Scientist: The target is the DUF1905 domain-containing protein from Cellulomonas.

Target sequence: MRYSTTILATGGTTTGIPVPEEVLTALGAGGRPKVVVTIGTFVYRTSVGHRGGLALLPLSAERRAASGLAAGDDIEVELELDGPI

Starting binder: SLEAELRAARGDVEAAEAAMDRALDQGDEVKRRIDEEHPELKALKDELDDVMFNLISAFQDYADNPSKFEQVVEWAVRLENAILRFFRLVNQ

Here is the predicted structure of the unmutated complex.
């Protein structure tokens, strides 16, 4: 699944990458799947989180530092389920 | 307790992740019960979402940096306390 979005500041030191409901539905693994996230050359694994009625991919401080990504960046995201379908 | 499971799994990221995942599953079940049976507890559902999001984010940092272990424990304790508070409220 591939889509464009903007990285959000989610409070404190956390950031999140929105997951549209249609993308979550298309993954077919419920509301909190584990996924592999690809943004350009940067790849990481996470569970999908929830905040403020939104599904969000947490992007931790260490991963922001490693990738150079920041809240406010416009990005293209590739999502795949992590593990067996 | 989740704290005890995590401390026993220190240095074993896969075991710690499994413990975190079990706790997240419990949080999801509580959220489902709030939606279906206890909609008046929406503030607690919002707290669970916030705590679970922070736990996932803290675990990412711990997976990349072993010195971040205590932040995982902090959020895990908050998650378990919120789950226990749900059961206290509904069992009155």

Colleague: Everything here, structures and outcomes alike, is computational prediction; no assay stands behind any of it.

Scientist: Take Ile56Gly first. Ile56 is on the binder's third helix, where its greasy side chain rests against the target's Ser47 and Pro58. Does the change render the binder less effective at binding the target?

Colleague: Yes, much less effective by prediction, so the starting design stays the baseline. Gly56 has no steady contact with the target. Asp49 also loses its contact with the target's His50, and Asn65 and Lys68 lose their links to the target's Glu62. The likely reason is that glycine has no side chain to cover Pro58.

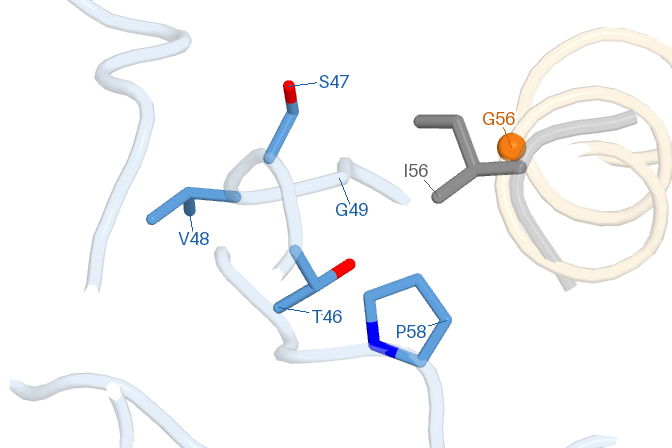
Ile56Gly near the target's Ser47 and Pro58, with the old side chain in gray, the new residue in orange and the target's residues in blue. Each close-up shows one of several predicted models, with close polar atoms joined by dashes; the description keeps to bonds found in a majority of the models.

Scientist: Next is Ser57Asp, one position along the same helix. Ser57 has only marginal contact with the target's Thr14, Pro58 and Ser60. I was wondering whether you might tell me if this change makes the binder a weaker binder of the target.

Colleague: Not weaker; stronger, in fact, according to the prediction. Ser57Asp is carried forward, and the design containing it becomes the baseline. Asp57 now sits firmly against Ser60, and the backbone of the binder's Asp50 gains a hydrogen bond to the target's Arg51. The new negative charge may suit a target surface with several arginines nearby, but no salt bridge forms at this position, so the contacts explain the gain only in part.

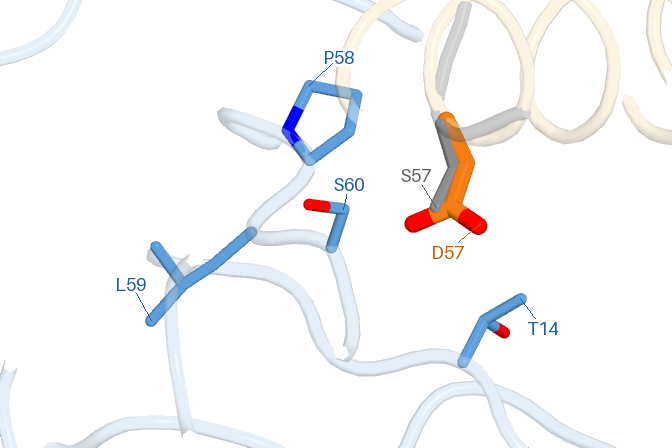
Ser57Asp beside the target's Thr14, Pro58 and Ser60.

Scientist: Now Asp61Tyr, further down helix 3. Asp61 hydrogen-bonds to the target's Ser60 and to the backbone of Glu62, and also lies against Glu62. Would the Asp61Tyr variant outcompete the baseline for the target?

Colleague: No, plausibly it would lose, and the predicted drop is large. The baseline is unchanged. Tyr61 rests against the target's Ala61 and Glu62 but makes neither of the old hydrogen bonds. Nearby, Gln60 loses its hydrogen bond to Ser60, and Phe53 loses touch with Thr14. A bulky ring is probably a poor substitute for a small, charged hydrogen-bonding group here.

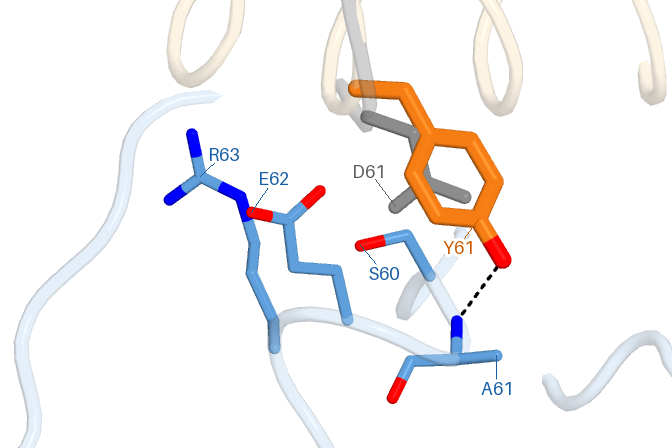
Asp61Tyr among the target's Ser60, Ala61 and Glu62.

Scientist: What about its neighbor, with Gln60Ile? Gln60 touches the target's Tyr44, Ser60 and Arg63, and hydrogen-bonds to Thr46, to Ser60 and to the backbone of Pro58 and Ser60. Will the change let the binder engage the target more strongly?

Colleague: No, less strongly, the model predicts, so Gln60 stays. Ile60 still touches Tyr44, Thr46, Pro58, Ser60 and Arg63, so contact is not what goes missing. The side chain's hydrogen bonds are. An aliphatic group cannot make them, which probably leaves polar groups on the target without a partner.

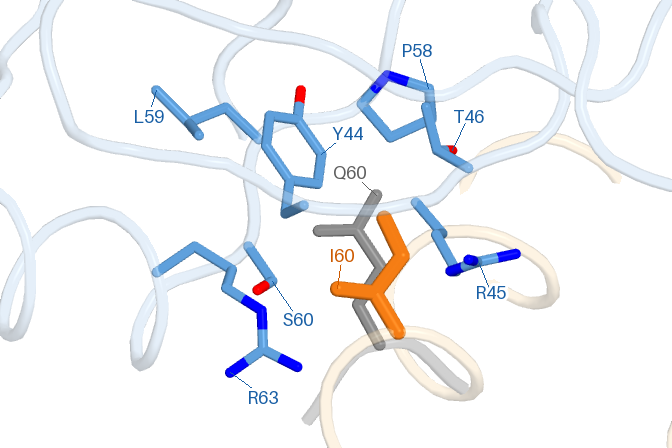
Gln60Ile against the target's Tyr44, Thr46, Pro58, Ser60 and Arg63.

Scientist: Back to position 56, with a milder swap, Ile56Val. The isoleucine touches the target's Ser47 and Pro58. Before I put Ile56Val on the order sheet, tell me: does it hurt binding to the target?

Colleague: Yes, predicted binding suffers, though less drastically than with glycine. The baseline keeps Ile56. Val56 holds on to Pro58 but lets go of Ser47, and Phe53 loses its contact with the target's Thr10. Valine is one carbon shorter, so it probably fills the space less well.

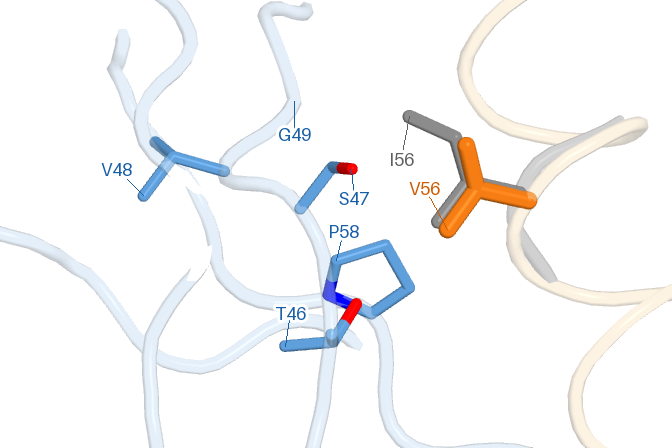
Ile56Val beside the target's Ser47 and Pro58.

Scientist: Position 60 again, this time Gln60Phe. The glutamine has that same set of hydrogen bonds to Thr46, Ser60 and the backbone of Pro58 and Ser60. Does Gln60Phe render the binder less effective at binding the target?

Colleague: Yes, less effective in the prediction, and the baseline stands. Phe60 turns to a different set of target residues, Arg45, Thr46 and Ser47. Asp61 picks up a salt bridge with the target's Arg63, and Asp57 a hydrogen bond to Thr14, yet the design still falls behind. As with isoleucine, the likely cost is the lost side-chain hydrogen bonding.

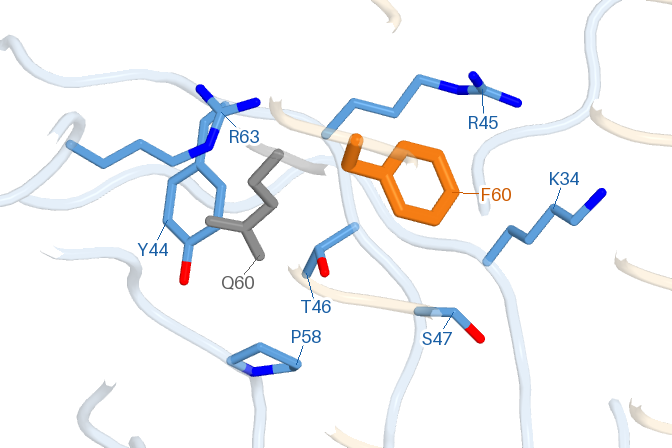
Gln60Phe near the target's Arg45, Thr46, Ser47 and Arg63.

Scientist: Over to helix 2 and Asp28Glu. Asp28 forms a salt bridge with the target's Arg32. I was wondering whether you might tell me if the longer acid makes this binder a weaker binder of the target.

Colleague: Not weaker, just equivalent, as far as the prediction can tell. With no gain, the baseline keeps Asp28. Glu28 keeps the salt bridge and also lies along Arg32. The negative charge is probably what counts here, and both side chains supply it.

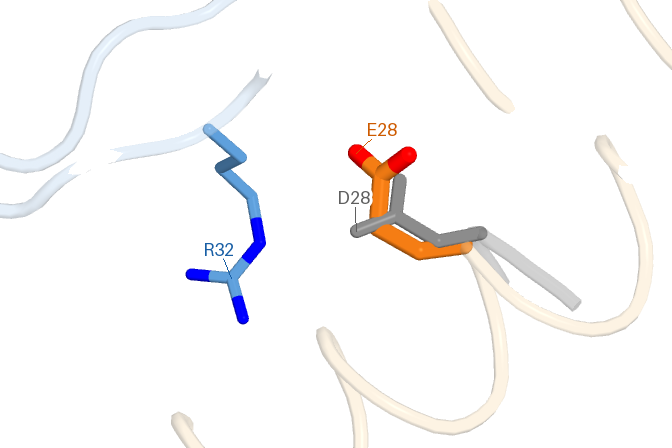
Asp28Glu facing the target's Arg32.

Scientist: Then Phe53Tyr, in the middle of helix 3. Phe53 reaches more of the target than most: Thr10, Thr14, Gly49, Arg51, Leu56 and Pro58. Would the Phe53Tyr variant outcompete the baseline for the target?

Colleague: Plausibly not; the two look evenly matched in the prediction, and Phe53 stays. Tyr53 keeps Gly49, Arg51, Leu56 and Pro58, gives up Thr10 and Thr14, and hydrogen-bonds to the backbone of the target's Thr15. It keeps the aromatic ring, and the new hydrogen bond may offset the lost contacts.

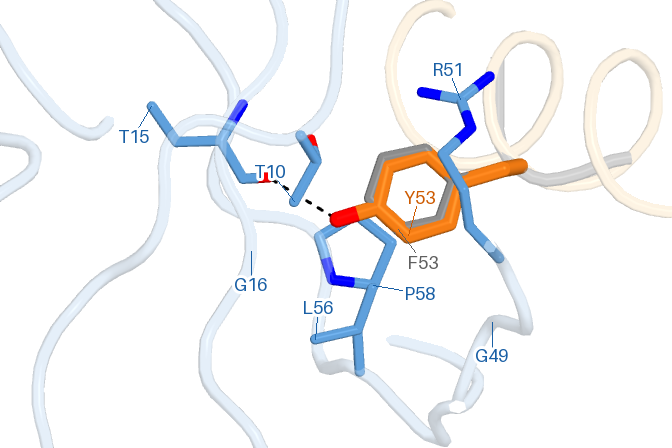
Phe53Tyr among the target's Thr15, Gly49, Arg51, Leu56 and Pro58.

Scientist: Gln60Val is next, with the glutamine's contacts in the baseline just as before. Will it let the binder engage the target more strongly?

Colleague: No, far less strongly, by prediction. The baseline holds. Val60 touches only Thr46 and Arg63 and makes none of the hydrogen bonds. Phe53 also loses Thr14, and Asp50 loses part of its hold on Arg51. Valine is both nonpolar and short, so it probably gives up reach as well as hydrogen bonding.

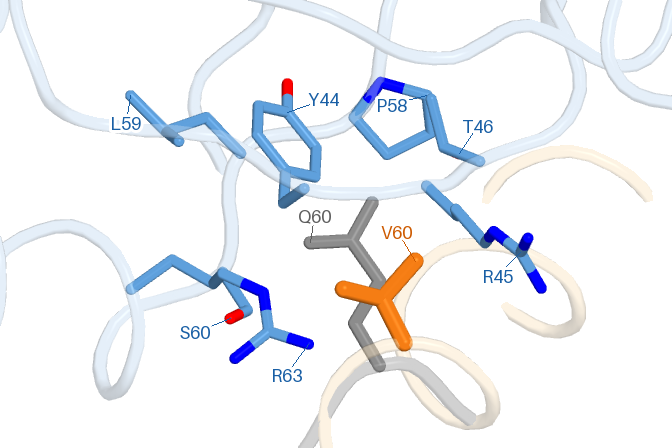
Gln60Val near the target's Thr46 and Arg63.

Scientist: Lys31Arg swaps one positive side chain for another on helix 2. Lys31 only grazes the target's His50. Before I put it on the order sheet, tell me: does it hurt binding to the target?

Colleague: No, it's essentially neutral in the prediction, and the baseline keeps Lys31. Arg31 rests more fully against His50 but comes close to the target's Arg32, which is also positive. The added contact and the repulsion between like charges may roughly cancel.

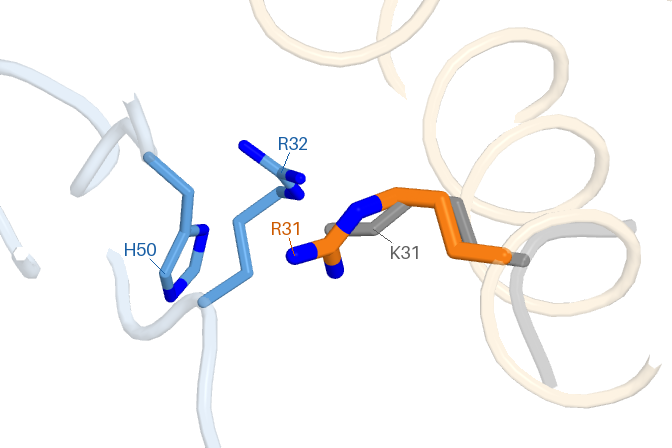
Lys31Arg beside the target's Arg32 and His50.

Scientist: Also on helix 2, Leu24Tyr. Leu24 lies against the target's Arg32. Does the change render the binder less effective at binding the target?

Colleague: Yes, less effective, the prediction says, and Leu24 remains. That's puzzling on contacts alone. Tyr24 still covers Arg32, and adds hydrogen bonds to Arg32 and to the backbone of Val48. Nothing listed is lost, so the contacts don't explain the result.

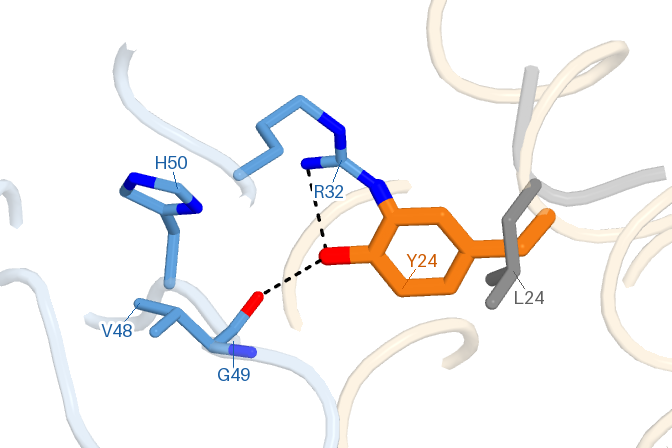
Leu24Tyr next to the target's Arg32 and Val48.

Scientist: Asp61Leu returns to the spot where the aspartate hydrogen-bonds to Ser60 and to the backbone of Glu62. I was wondering whether you might tell me if it makes this binder a weaker binder of the target.

Colleague: Yes, a weaker binder, by prediction, so Asp61 stays in the baseline. Leu61 still touches Ser60 and Glu62, but without hydrogen bonds. The binder's Lys68 loses its salt bridge with Glu62, and Asp64 ends up close to that same glutamate, negative beside negative. A nonpolar side chain probably can't satisfy this polar stretch of the target.

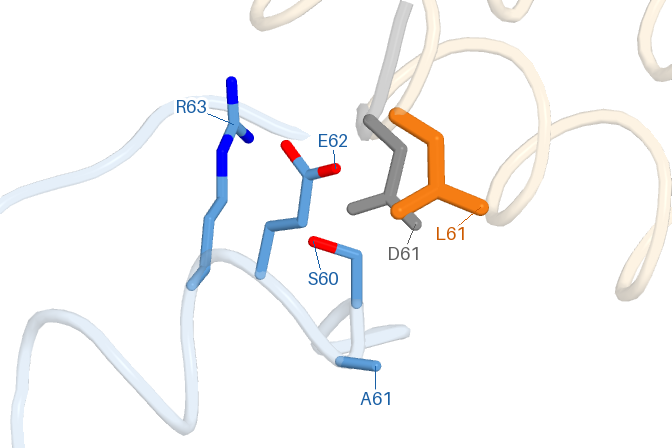
Asp61Leu against the target's Ser60 and Glu62.

Scientist: Gln60Met puts a longer, flexible, nonpolar side chain where the glutamine makes its hydrogen bonds. Would the Gln60Met variant outcompete the baseline for the target?

Colleague: No, plausibly it would lose, and by a wide margin in the prediction. The baseline is unchanged. Met60 touches Tyr44, Pro58, Ser60 and Arg63, much as glutamine does, but has no hydrogen bonds to the target. Since methionine is similar in length to glutamine, lost polarity seems a likelier cause than lost reach.

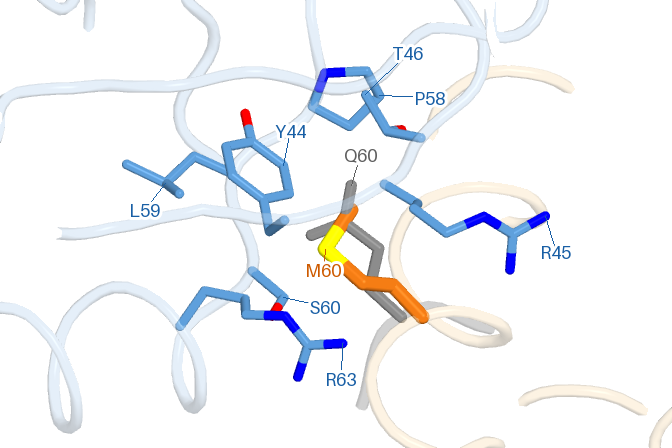
Gln60Met among the target's Tyr44, Pro58, Ser60 and Arg63.

Scientist: Asn54Asp, on helix 3, turns a neutral side chain into a negative one of nearly the same size. Asn54 has only slight contact with the target's Thr14 and Arg51. Will the change let the binder engage the target more strongly?

Colleague: Yes, more strongly, the model predicts. Asn54Asp is carried forward, so the baseline now holds Ser57Asp+Asn54Asp. Asp54 forms a salt bridge with Arg51, and Asp61 gains a hydrogen bond to the backbone of the target's Ala61. The opposite charge facing Arg51 is the likely reason.

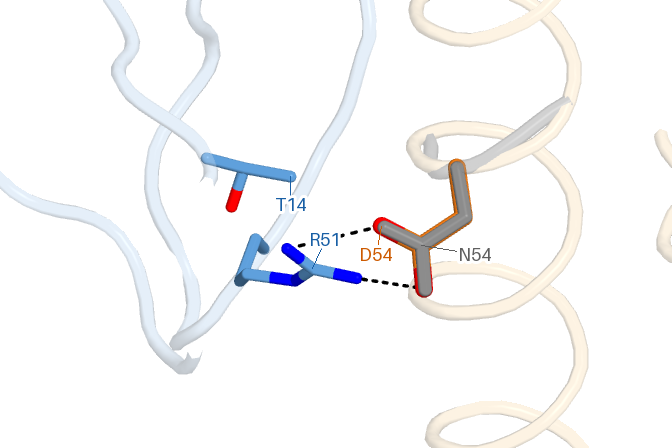
Asn54Asp facing the target's Thr14 and Arg51.

Scientist: Asp64Ser goes the other way and removes a charge. Asp64, near the end of helix 3, makes a salt bridge with the target's Arg63. Before I put Asp64Ser on the order sheet, tell me: does it hurt binding to the target?

Colleague: Yes, predicted binding suffers, and the baseline keeps Asp64. Ser64 hydrogen-bonds to Glu62 instead, while Lys68 loses its salt bridge with that glutamate. Serine has no charge to offer Arg63, which probably accounts for much of the loss.

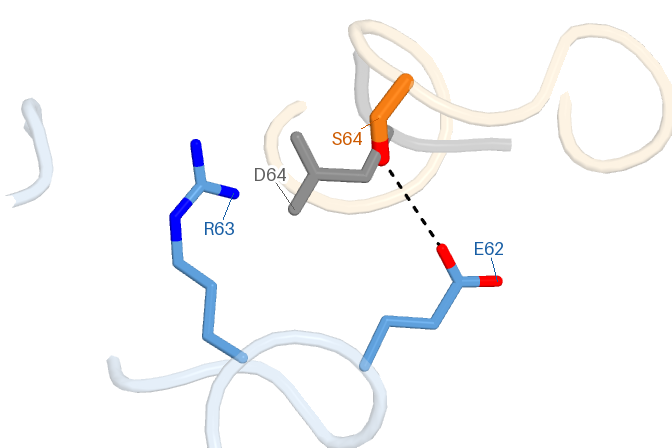
Asp64Ser beside the target's Glu62 and Arg63.

Scientist: Asp61Gln keeps position 61 polar but drops the charge. In the current baseline, Asp61 hydrogen-bonds to Ser60 and to the backbone of Ala61 and Glu62. Does Asp61Gln render the binder less effective at binding the target?

Colleague: Yes, less effective by prediction, so Asp61 stays. Gln61 has only faint contact with Ser60 and Glu62, and its neighbor Gln60 loses a hydrogen bond to Ser60. Being polar is evidently not enough in the model; the shorter, charged aspartate seems to suit the site better.

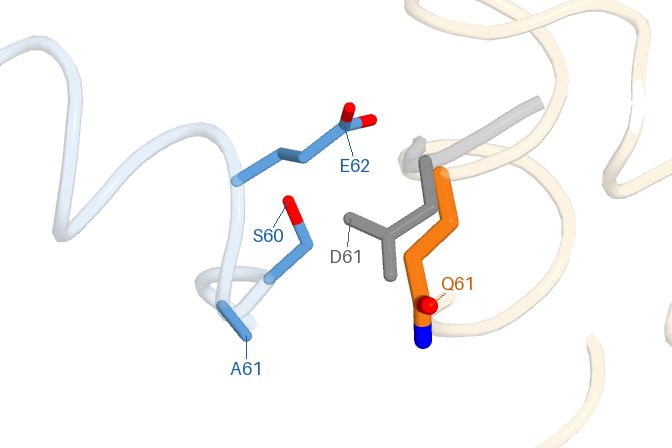
Asp61Gln near the target's Ser60, Ala61 and Glu62.

Scientist: Phe53Trp tries a larger aromatic in place of the phenylalanine, which touches Thr10, Thr14, Gly49, Arg51, Leu56 and Pro58. I was wondering whether you might tell me if that makes this binder a weaker binder of the target.

Colleague: Yes, a much weaker binder in the prediction, and Phe53 remains. Yet Trp53 keeps every one of those contacts, adds Gly16 and hydrogen-bonds to Thr14. The one listed loss is Ile56's contact with Ser47. Tryptophan's extra bulk may disturb the fit around it, but the contacts don't account for so large a drop.

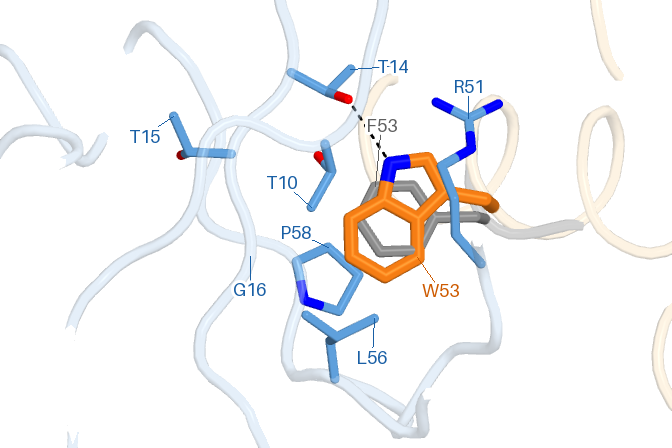
Phe53Trp among the target's Thr10, Thr14, Gly16, Arg51, Leu56 and Pro58.

Scientist: Met52Tyr is on helix 3 too. Met52 has little contact with the target beyond a brush with Arg32. Would the Met52Tyr variant outcompete the baseline for the target?

Colleague: No, plausibly it would lose, and the predicted loss is large. The baseline keeps Met52. Tyr52 lies against Arg32, while Asp28 gives up some of its own contact there and Asp61 loses its hydrogen bond to the backbone of Ala61. The larger ring may crowd Asp28, though these shifts look too small to explain the result fully.

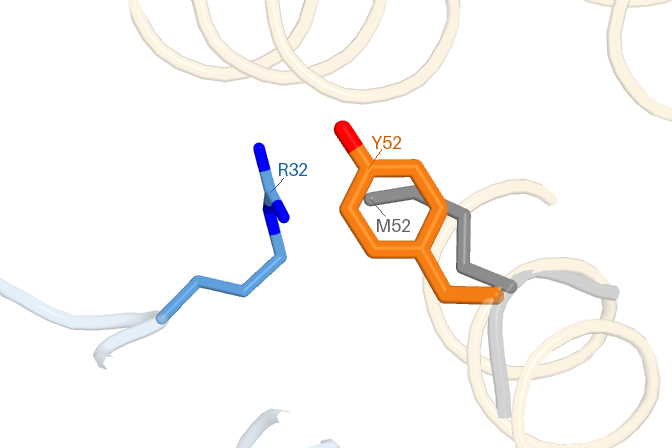
Met52Tyr beside the target's Arg32.

Scientist: And Phe53Leu, which removes the ring from that same broad contact patch. Will it let the binder engage the target more strongly?

Colleague: No, less strongly, the prediction says, and the baseline stands. Leu53 keeps Gly49, Arg51, Leu56 and Pro58 but loses Thr10 and Thr14. Tyrosine loses those two threonines as well and still holds level, so the missing aromatic ring, perhaps along with tyrosine's extra hydrogen bond, is the likelier difference.

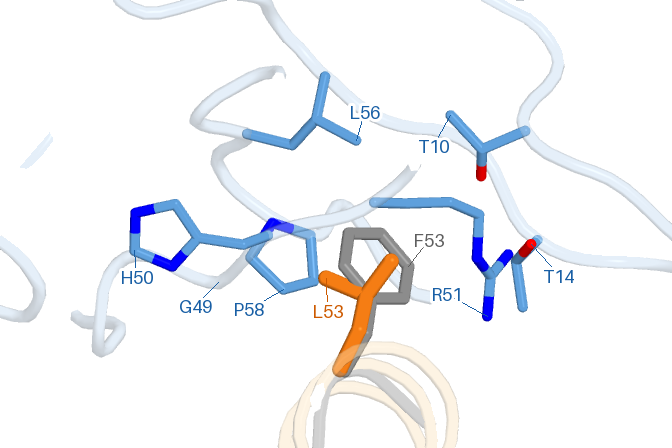
Phe53Leu near the target's Thr10, Thr14, Gly49, Arg51, Leu56 and Pro58.

Scientist: So which design comes out on top?

Colleague: The baseline as it now stands, the starting binder with Ser57Asp+Asn54Asp. It is predicted to be far better than the start.

Final binder: SLEAELRAARGDVEAAEAAMDRALDQGDEVKRRIDEEHPELKALKDELDDVMFDLIDAFQDYADNPSKFEQVVEWAVRLENAILRFFRLVNQ

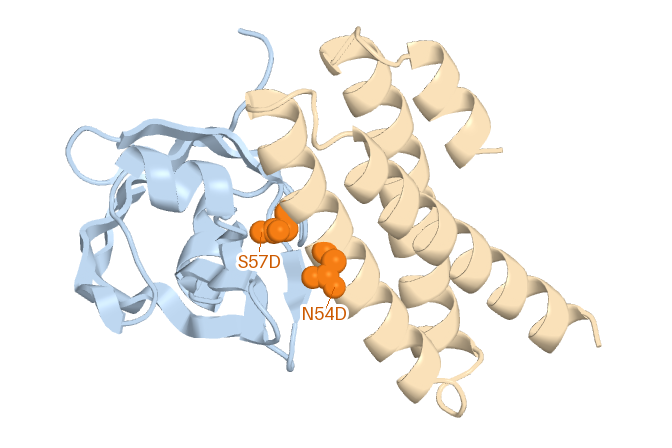
The whole final complex, with the target in pale blue, the binder in pale orange and the side chains that differ from the start as orange spheres.

Scientist: What does this target want from a binder, then?

Colleague: The predictions favor a third helix that pairs a small greasy center with precise polar contacts around it. At position 53 they favor a phenylalanine or tyrosine over Thr15, Gly49, Arg51, Leu56 and Pro58; leucine falls short and tryptophan does much worse. At position 56 they favor isoleucine against Ser47 and Pro58, since even valine costs something and glycine costs a lot.

Position 60 wants glutamine. Isoleucine, phenylalanine, valine and methionine all lose there, and what they share is the absence of the side-chain hydrogen bonds to Thr46, Ser60 and the nearby backbone. Position 61 wants aspartate, because tyrosine, leucine and glutamine all fall behind.

Scientist: And the charges?

Colleague: The target offers Arg32, Arg51 and Arg63, and the predictions favor acids facing them. Aspartate or glutamate at position 28 serves Arg32 equally well, aspartate at 54 pairs with Arg51, and aspartate at 64 pairs with Arg63. Aspartate at 57 helps too, though its reason is less clear. The acids at 17 and 21 that pair with Lys34, and the Lys68 that pairs with Glu62, look sensible on charge, but no change tests them directly.

Scientist: What should a designer avoid?

Colleague: Trading hydrogen bonds for grease at 60 or 61, removing the charge at 64, and adding bulk at 52 or 53. Be wary of counting contacts, too. Leu24Tyr and Phe53Trp both gain some and are still predicted to bind less well.